# Substitutions in a minibinder directed at a Bacillaceae GAF domain-containing protein

The starting design was an 89-residue helical minibinder, modelled with its first two helices lying along the N-terminal helix of a GAF domain-containing protein from Bacillaceae.

Target sequence: MAFELEILKELETLRQETDCNFVGIALQGKANSEVQWKYAAGNRNEKYKKIAVRYGKGIAGKVISSGQPLMVMDFPHQIKGKSVDYPIMLAEQLVTSFAVPLCADGAIKGVVLVGYRSNQSISDKKQELVKNIVSAWEKQFSSIFKGRRESV

Starting binder sequence: NYVSDKDFEKFFKSFQKDFPRFFRLAVRRAEAGGNLDNFKDFIRSTEKLFAQFFKQNLSKKQKKQLKKLQKKFMKEMKKQLKKLEKLFQ

Co-folded model of the target and the binder:
Amino acid sequence: MAFELEILKELETLRQETDCNFVGIALQGKANSEVQWKYAAGNRNEKYKKIAVRYGKGIAGKVISSGQPLMVMDFPHQIKGKSVDYPIMLAEQLVTSFAVPLCADGAIKGVVLVGYRSNQSISDKKQELVKNIVSAWEKQFSSIFKGRRESV
Amino acid sequence: NYVSDKDFEKFFKSFQKDFPRFFRLAVRRAEAGGNLDNFKDFIRSTEKLFAQFFKQNLSKKQKKQLKKLQKKFMKEMKKQLKKLEKLFQ
Repeated sequence: MAFELEILKELETLRQETDCNFVGIALQGKANSEVQWKYAAGNRNEKYKKIAVRYGKGIAGKVISSGQPLMVMDFPHQIKGKSVDYPIMLAEQLVTSFAVPLCADGAIKGVVLVGYRSNQSISDKKQELVKNIVSAWEKQFSSIFKGRRESV
Repeated sequence: NYVSDKDFEKFFKSFQKDFPRFFRLAVRRAEAGGNLDNFKDFIRSTEKLFAQFFKQNLSKKQKKQLKKLQKKFMKEMKKQLKKLEKLFQ
């Protein structure tokens, strides 16, 4: 309970530090390997909660499978694949985003995304800031990021 | 399960420390941009953030403390908005 207050505050901290429009945390479920957006700041509505992608699919699935950050610029024009393959960008009307892997239980189980509703570059300093903050969150919020087993 | 008073107090002190920094950043961005859109967005995001906090399972006492803080921050932000409006007219 107290961790959720703190994570909501920290999402806003990241949003303010990066001067972005949207920050989200997606977590991979244990039972079905689906990746769902669990926490957000700056969201336009609650649609992000309804997004589920499979391992290797969408921004979240690709970051989890590759273990590498993913930059999207000038969405939907400069992308690999089709715009429908990027549901978070559509749901939140994002044009530029930077997503980094989030580790839990010694494995990459989630993603943190910062997103802008305008076309802009994300400096190397800002990318490093995001990576450093996410690294701190892995320790601070590890119990939340482990997730809960789905009911059978 | 309600948030414990100990955990709430830790969060509450932390947020009170962070908000002045968010506020300064928002003012600086509005001044640099020469328009009110970023600061109005900060007000809306702060309202939404408090709404999310109030969705947590808080005791009556904890809710009362948080509502006092919300009123204080809203008053400060509205006062600053008027100052920025005068600056940009």

Binder Phe11, Phe53 and Leu49 covered a hydrophobic patch formed by target Leu5 and Leu8. Further along, the binder's first helix met target Lys9, Thr13, Gln16, Glu17 and Asp19. All structures and changes in binding were computational predictions, and none was checked by experiment.

Each mutant was compared with the template, the best design up to that point. Substitutions always refer to the binder.

## Val3Leu, Asp7Asn, Arg21Ala and Arg29Glu

Val3 and Asp7 rested against the target's N-terminal residues. Arg21 formed a salt bridge with target Glu17, while Arg29 paired with target Asp19 and hydrogen-bonded to Gln16. The mutant was far inferior by the score, and could not be placed reliably. Removing both arginines and bringing a carboxylate toward Asp19 probably suited this acidic region poorly, although no substitution was isolated.

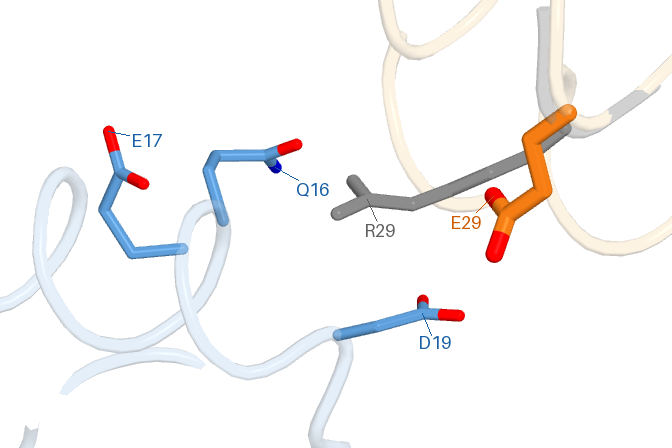
Arg29Glu is overlaid on the template's pose near target Gln16, Glu17 and Asp19, with the old side chain gray, the new one orange and target residues blue. Here and below, any dashes link polar atoms that lie close in one sampled model; the description keeps to bonds found in a majority of the models.

## Phe15Glu

Phe15, in the first helix, lay against target Lys9. Its replacement was computed to be strongly unfavorable. Glu15 formed a salt bridge with Lys9, but the binder shifted and Val3 and Asp7 lost contacts near the target's N terminus. The ion pair apparently did not compensate for losing a nonpolar surface beside the lysine's aliphatic chain.

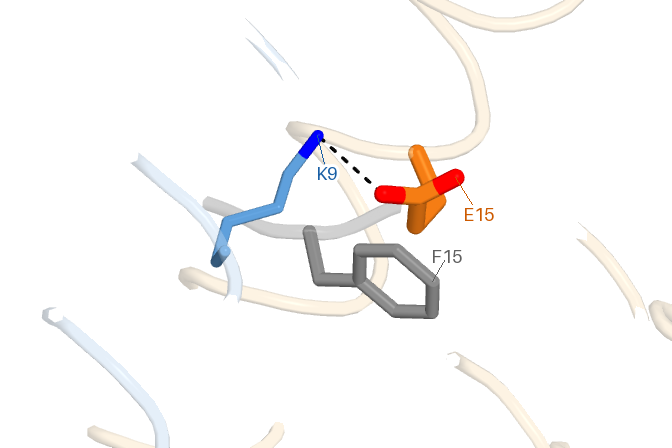
Phe15Glu is shown with target Lys9.

## Phe53Tyr

Phe53, in the second helix, contacted target Leu5 and Leu8. The tyrosine mutant proved far inferior by the score and yielded no dependable binding mode. The added hydroxyl may have lacked room or a polar partner among the leucines.

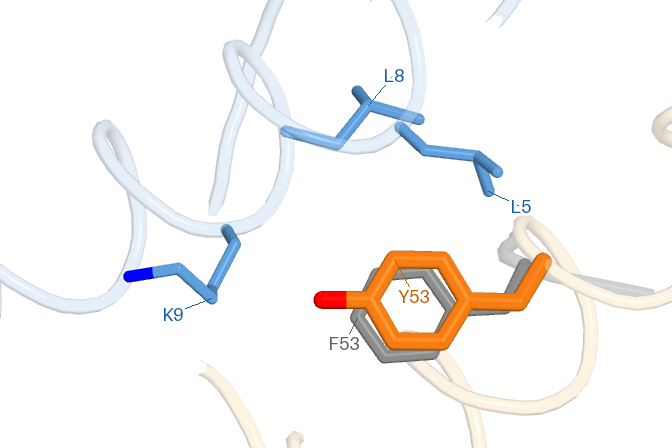
Phe53Tyr is shown with target Leu5, Leu8 and Lys9.

## Val3His, Phe22Val, Arg29Gln and Phe53His

Val3 and Phe53 both touched target Leu5, Phe22 spanned Glu12, Thr13 and Gln16, and Arg29 engaged Gln16 and Asp19. Together, the substitutions were computed to be highly unfavorable, leaving the arrangement of the complex uncertain. Polar histidines near Leu5 and the missing charge opposite Asp19 were plausible but inseparable causes.

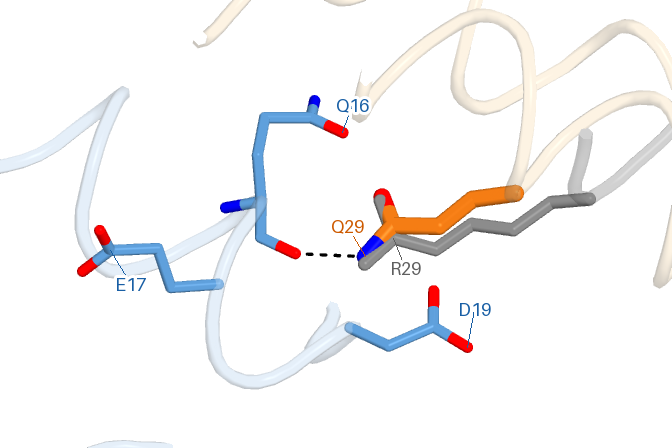
Arg29Gln is shown with target Gln16, Glu17 and Asp19.

## Lys48Asp

Lys48, in the second helix, donated a hydrogen bond to the backbone of target Asn43. By the score, this mutant was inferior. Asp48 only grazed Asn43, presumably because a short carboxylate could not replace a long hydrogen-bond donor.

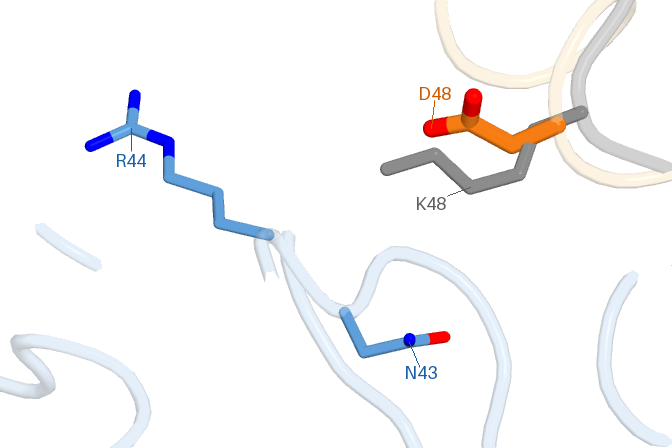
Lys48Asp is shown with target Asn43 and Arg44.

## Asp41Glu

Asp41, also in the second helix, made marginal contact with target Arg15. Lengthening it was computed to be neutral. Glu41 found no lasting partner, suggesting that extra reach offered little here.

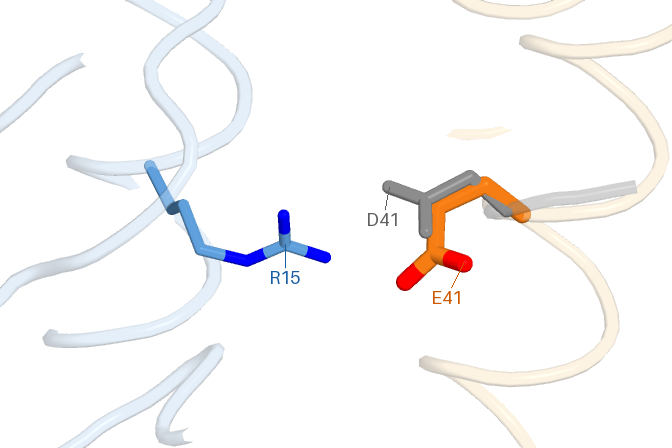
Asp41Glu is shown with target Arg15.

## Ser14Arg, Phe22Ser, Arg29Gln and Gln52Tyr

Ser14 hydrogen-bonded to target Lys9, Phe22 covered Thr13 and its neighbors, and Arg29 paired with Asp19. Gln52 touched target Leu8 and hydrogen-bonded to the Ala40 backbone. The combination was far inferior by the score, with no credible placement. A positive charge beside Lys9, reduced nonpolar cover and lost polar bonds could each have contributed.

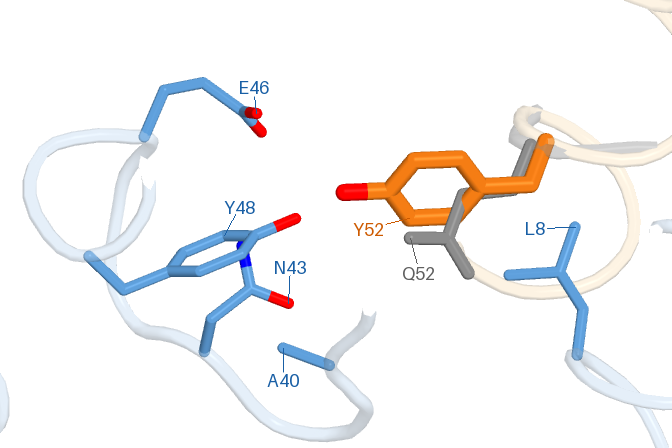
Gln52Tyr is overlaid on the template's pose near target Leu8, Ala40, Asn43, Glu46 and Tyr48.

## Asn57Val

Asn57, in the loop after the second helix, brushed target Met1. The mutant was comparable to the template by the score. Val57 kept no consistent contact, as might be expected of a peripheral position.

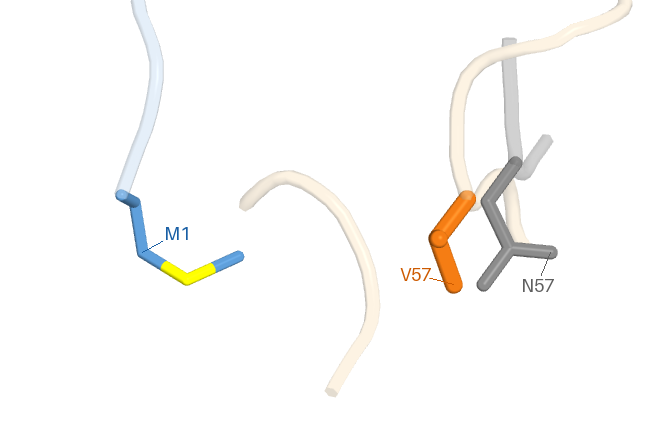
Asn57Val is shown with target Met1.

## Arg21Lys

Arg21, in the first helix, formed a salt bridge with target Glu17. Lysine left the score essentially unchanged. It made no persistent contact, so that particular bridge seemed dispensable, at least while the positive charge remained.

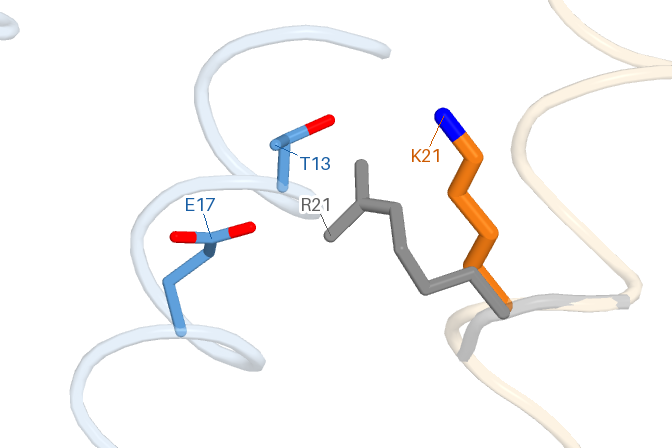
Arg21Lys is shown with target Thr13 and Glu17.

## Phe22Leu

Phe22, in the first helix, lay across target Glu12, Thr13 and Gln16. The substitution was computed to be favorable, and the mutant became the template. Leu22 retained only the Thr13 contact. The binder repositioned, bringing Phe11 to target Glu6 and Arg29 to the Arg15 backbone, while Val3 and Asp7 lost contacts. A smaller hydrophobic residue may have let the helices settle more comfortably.

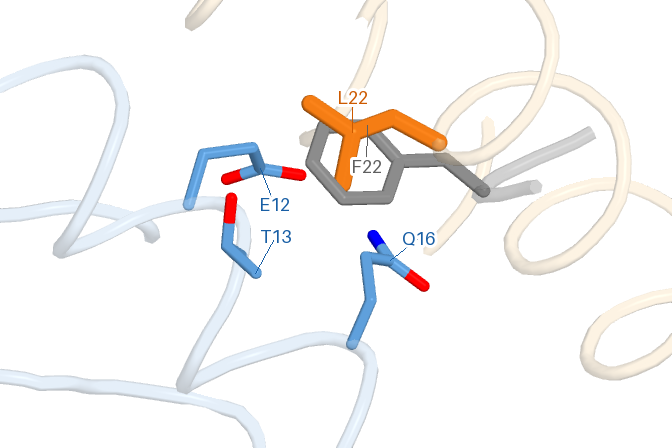
Phe22Leu is shown with target Glu12, Thr13 and Gln16.

## Phe39Ile, Ser45Gly, Phe53Ile and Phe73Leu

In the new template, Ser45 hydrogen-bonded to target Glu12 and Phe53 touched Leu5. Phe39 and Phe73, in the second and third helices, had no regular target contact. This mutant was superior by the score, and all four substitutions were carried forward.

Ile53 reached both Leu5 and Leu8, Gly45 only skimmed Glu12 and Arg15, and Ile39 and Leu73 remained outside the interface. The binder moved again, restoring contacts from Val3 to target Leu5, Asp7 to Ala2 and Phe15 to Lys9, while Phe11 left Glu6. Smaller side chains may have allowed a closer fit, but none could be credited individually.

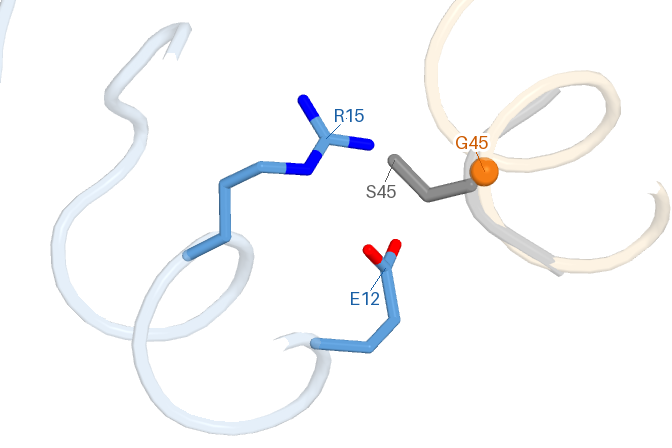
Ser45Gly is shown with target Glu12 and Arg15, with the previous binder overlaid on the new pose.

## Asp18Thr

Asp18, in the first helix, formed a salt bridge with target Lys9 while lying near the like-charged Glu10. Threonine was computed to be unfavorable. It approached Lys9 and Thr13 only loosely, and Ile53 lost contact with target Leu8. The bridge was probably worth more than any relief from repulsion.

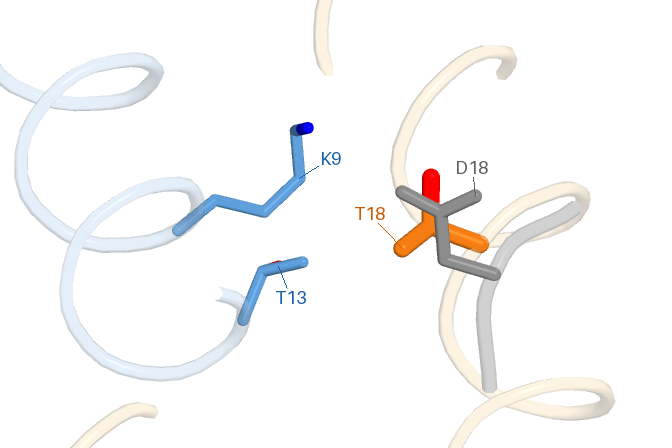
Asp18Thr is shown with target Lys9 and Thr13.

## Phe42Leu

Phe42, in the second helix, rested on target Gln16. The score was about the same with leucine, which was not carried forward. Leu42 preserved the contact and Leu22 also reached Gln16, suggesting that an aromatic ring was not required.

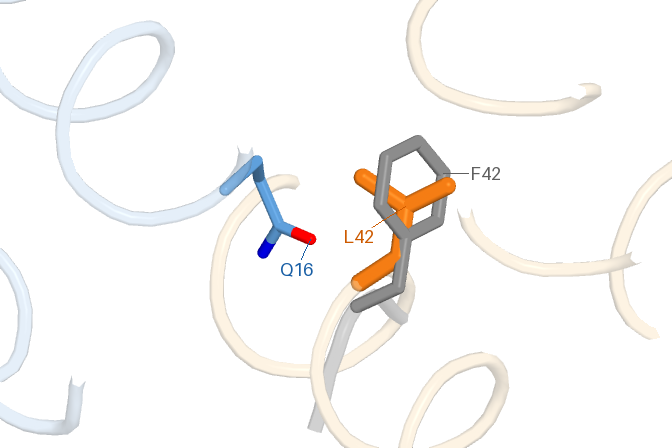
Phe42Leu is shown with target Gln16.

## Asp7Leu, Ser14Gln, Arg21Gln and Gly45Ile

Asp7 touched target Ala2, Ser14 hydrogen-bonded to Lys9, Arg21 paired with Glu17, and Gly45 lay close to Glu12 and Arg15. The set was computed to be very unfavorable, and no trustworthy complex emerged. A branched side chain at position 45 may have crowded the target helix, though the other substitutions could also have been responsible.

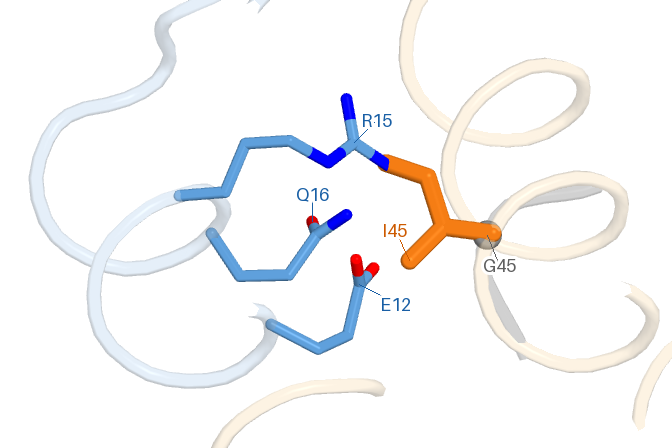
Gly45Ile is overlaid on the template's pose near target Glu12, Arg15 and Gln16.

## Ser14Met, Arg21Lys, Arg29Tyr and Phe42His

Ser14, Arg21 and Phe42 contacted target Lys9, Glu17 and Gln16, respectively. Arg29 paired with Asp19 and hydrogen-bonded to the backbone of Gln16 and Glu17. The score placed this mutant far below the template, and its position on the target was unresolved. Since Arg21Lys alone had been neutral earlier, suspicion fell on the others, particularly the loss of Arg29's bonds at the end of the target helix.

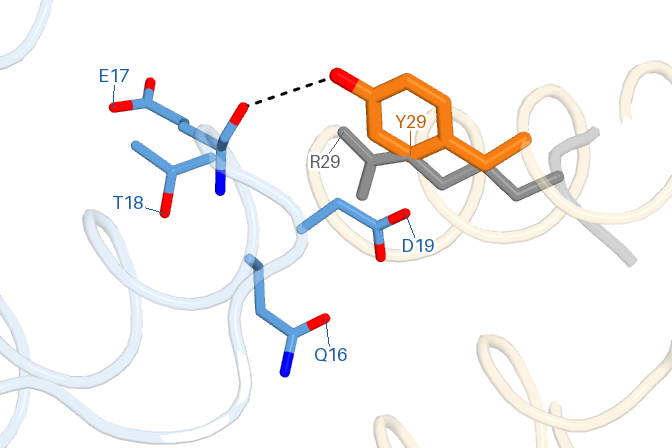
Arg29Tyr is shown with target Gln16, Glu17, Thr18 and Asp19.

## Phe11Pro, Phe15Val, Leu22Phe and Leu49Phe

Phe11 touched target Leu5 and Lys9, Phe15 touched Lys9, Leu22 touched Thr13, and Leu49 touched Leu8 and Lys9. The mutant was markedly inferior by the score. All four new residues still met the target, with Phe22 and Phe49 covering more of it, but the binder shifted and Val3 and Asp7 lost contacts. Proline may have distorted the first helix, and the set also reversed the favorable Phe22Leu substitution.

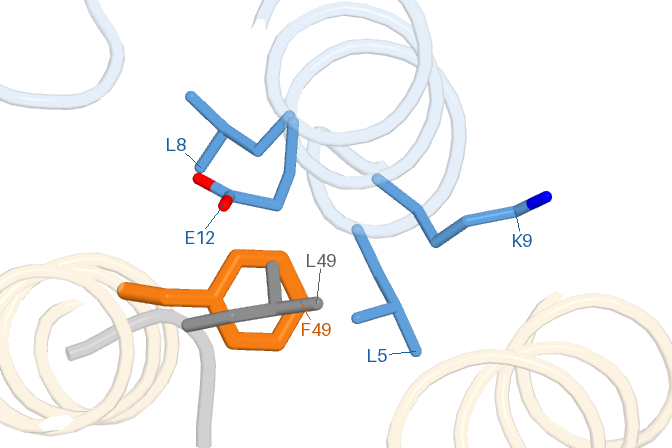
Leu49Phe is shown with target Leu5, Leu8, Lys9 and Glu12.

## Leu22Asn

Leu22 lay against target Thr13. Asparagine, similar in size but polar, was computed to be strongly unfavorable. Asn22 made only faint contact with Thr13, and both Arg21 and Arg29 lost their bonds to target Glu17. The position therefore appeared to need hydrophobicity as well as moderate size.

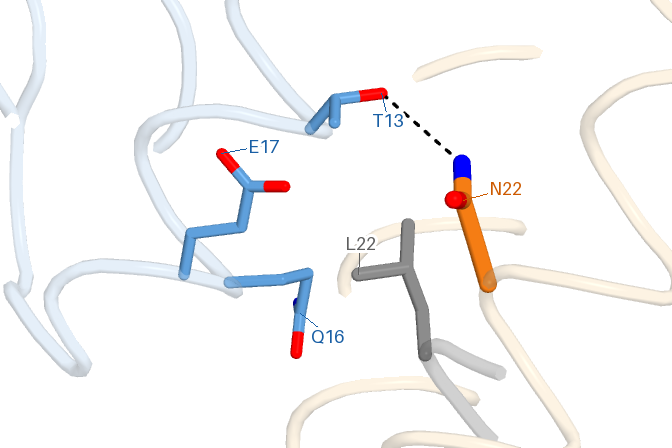
Leu22Asn is shown with target Thr13, Gln16 and Glu17.

## Final design and preferences of the target

The best design carried Phe22Leu, Phe39Ile, Ser45Gly, Phe53Ile and Phe73Leu. It was far superior to the starting design by the score, and its interface was predicted with confidence.

Final binder sequence: NYVSDKDFEKFFKSFQKDFPRLFRLAVRRAEAGGNLDNIKDFIRGTEKLFAQIFKQNLSKKQKKQLKKLQKKLMKEMKKQLKKLEKLFQ

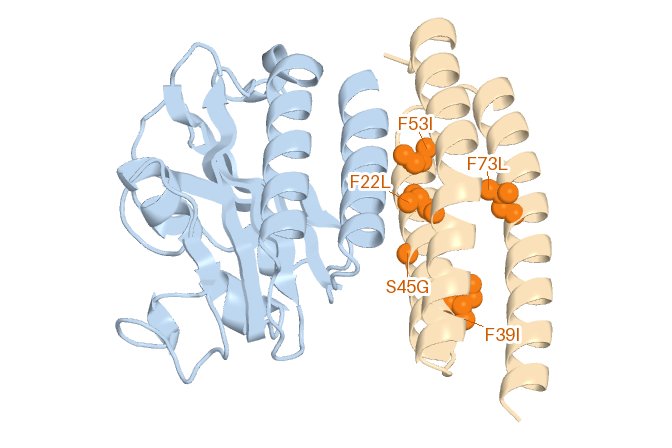
The final complex is shown with the target pale blue, the binder pale orange and the side chains that differ from the start as orange spheres.

The predictions favored nonpolar cover along the target helix: binder Phe11, Leu49 and Ile53 over target Leu5 and Leu8, Phe15 against Lys9, leucine at position 22 against Thr13, and phenylalanine or leucine at position 42 against Gln16.

Around this surface, they favored an acid at binder position 18 for target Lys9 and a long donor at position 48 for the Asn43 backbone. Arg29 opposite target Asp19 and small residues at binder positions 14 and 45 also appeared suitable, although these were only varied in combination. Conservative substitutions at positions 21 and 41, and valine at position 57, made little difference.

The clearest feature to avoid was a polar group at binder position 15, 22 or 53, even one that formed a salt bridge. Throughout, the predictions favored well-fitted hydrophobic side chains over simply touching more of the target.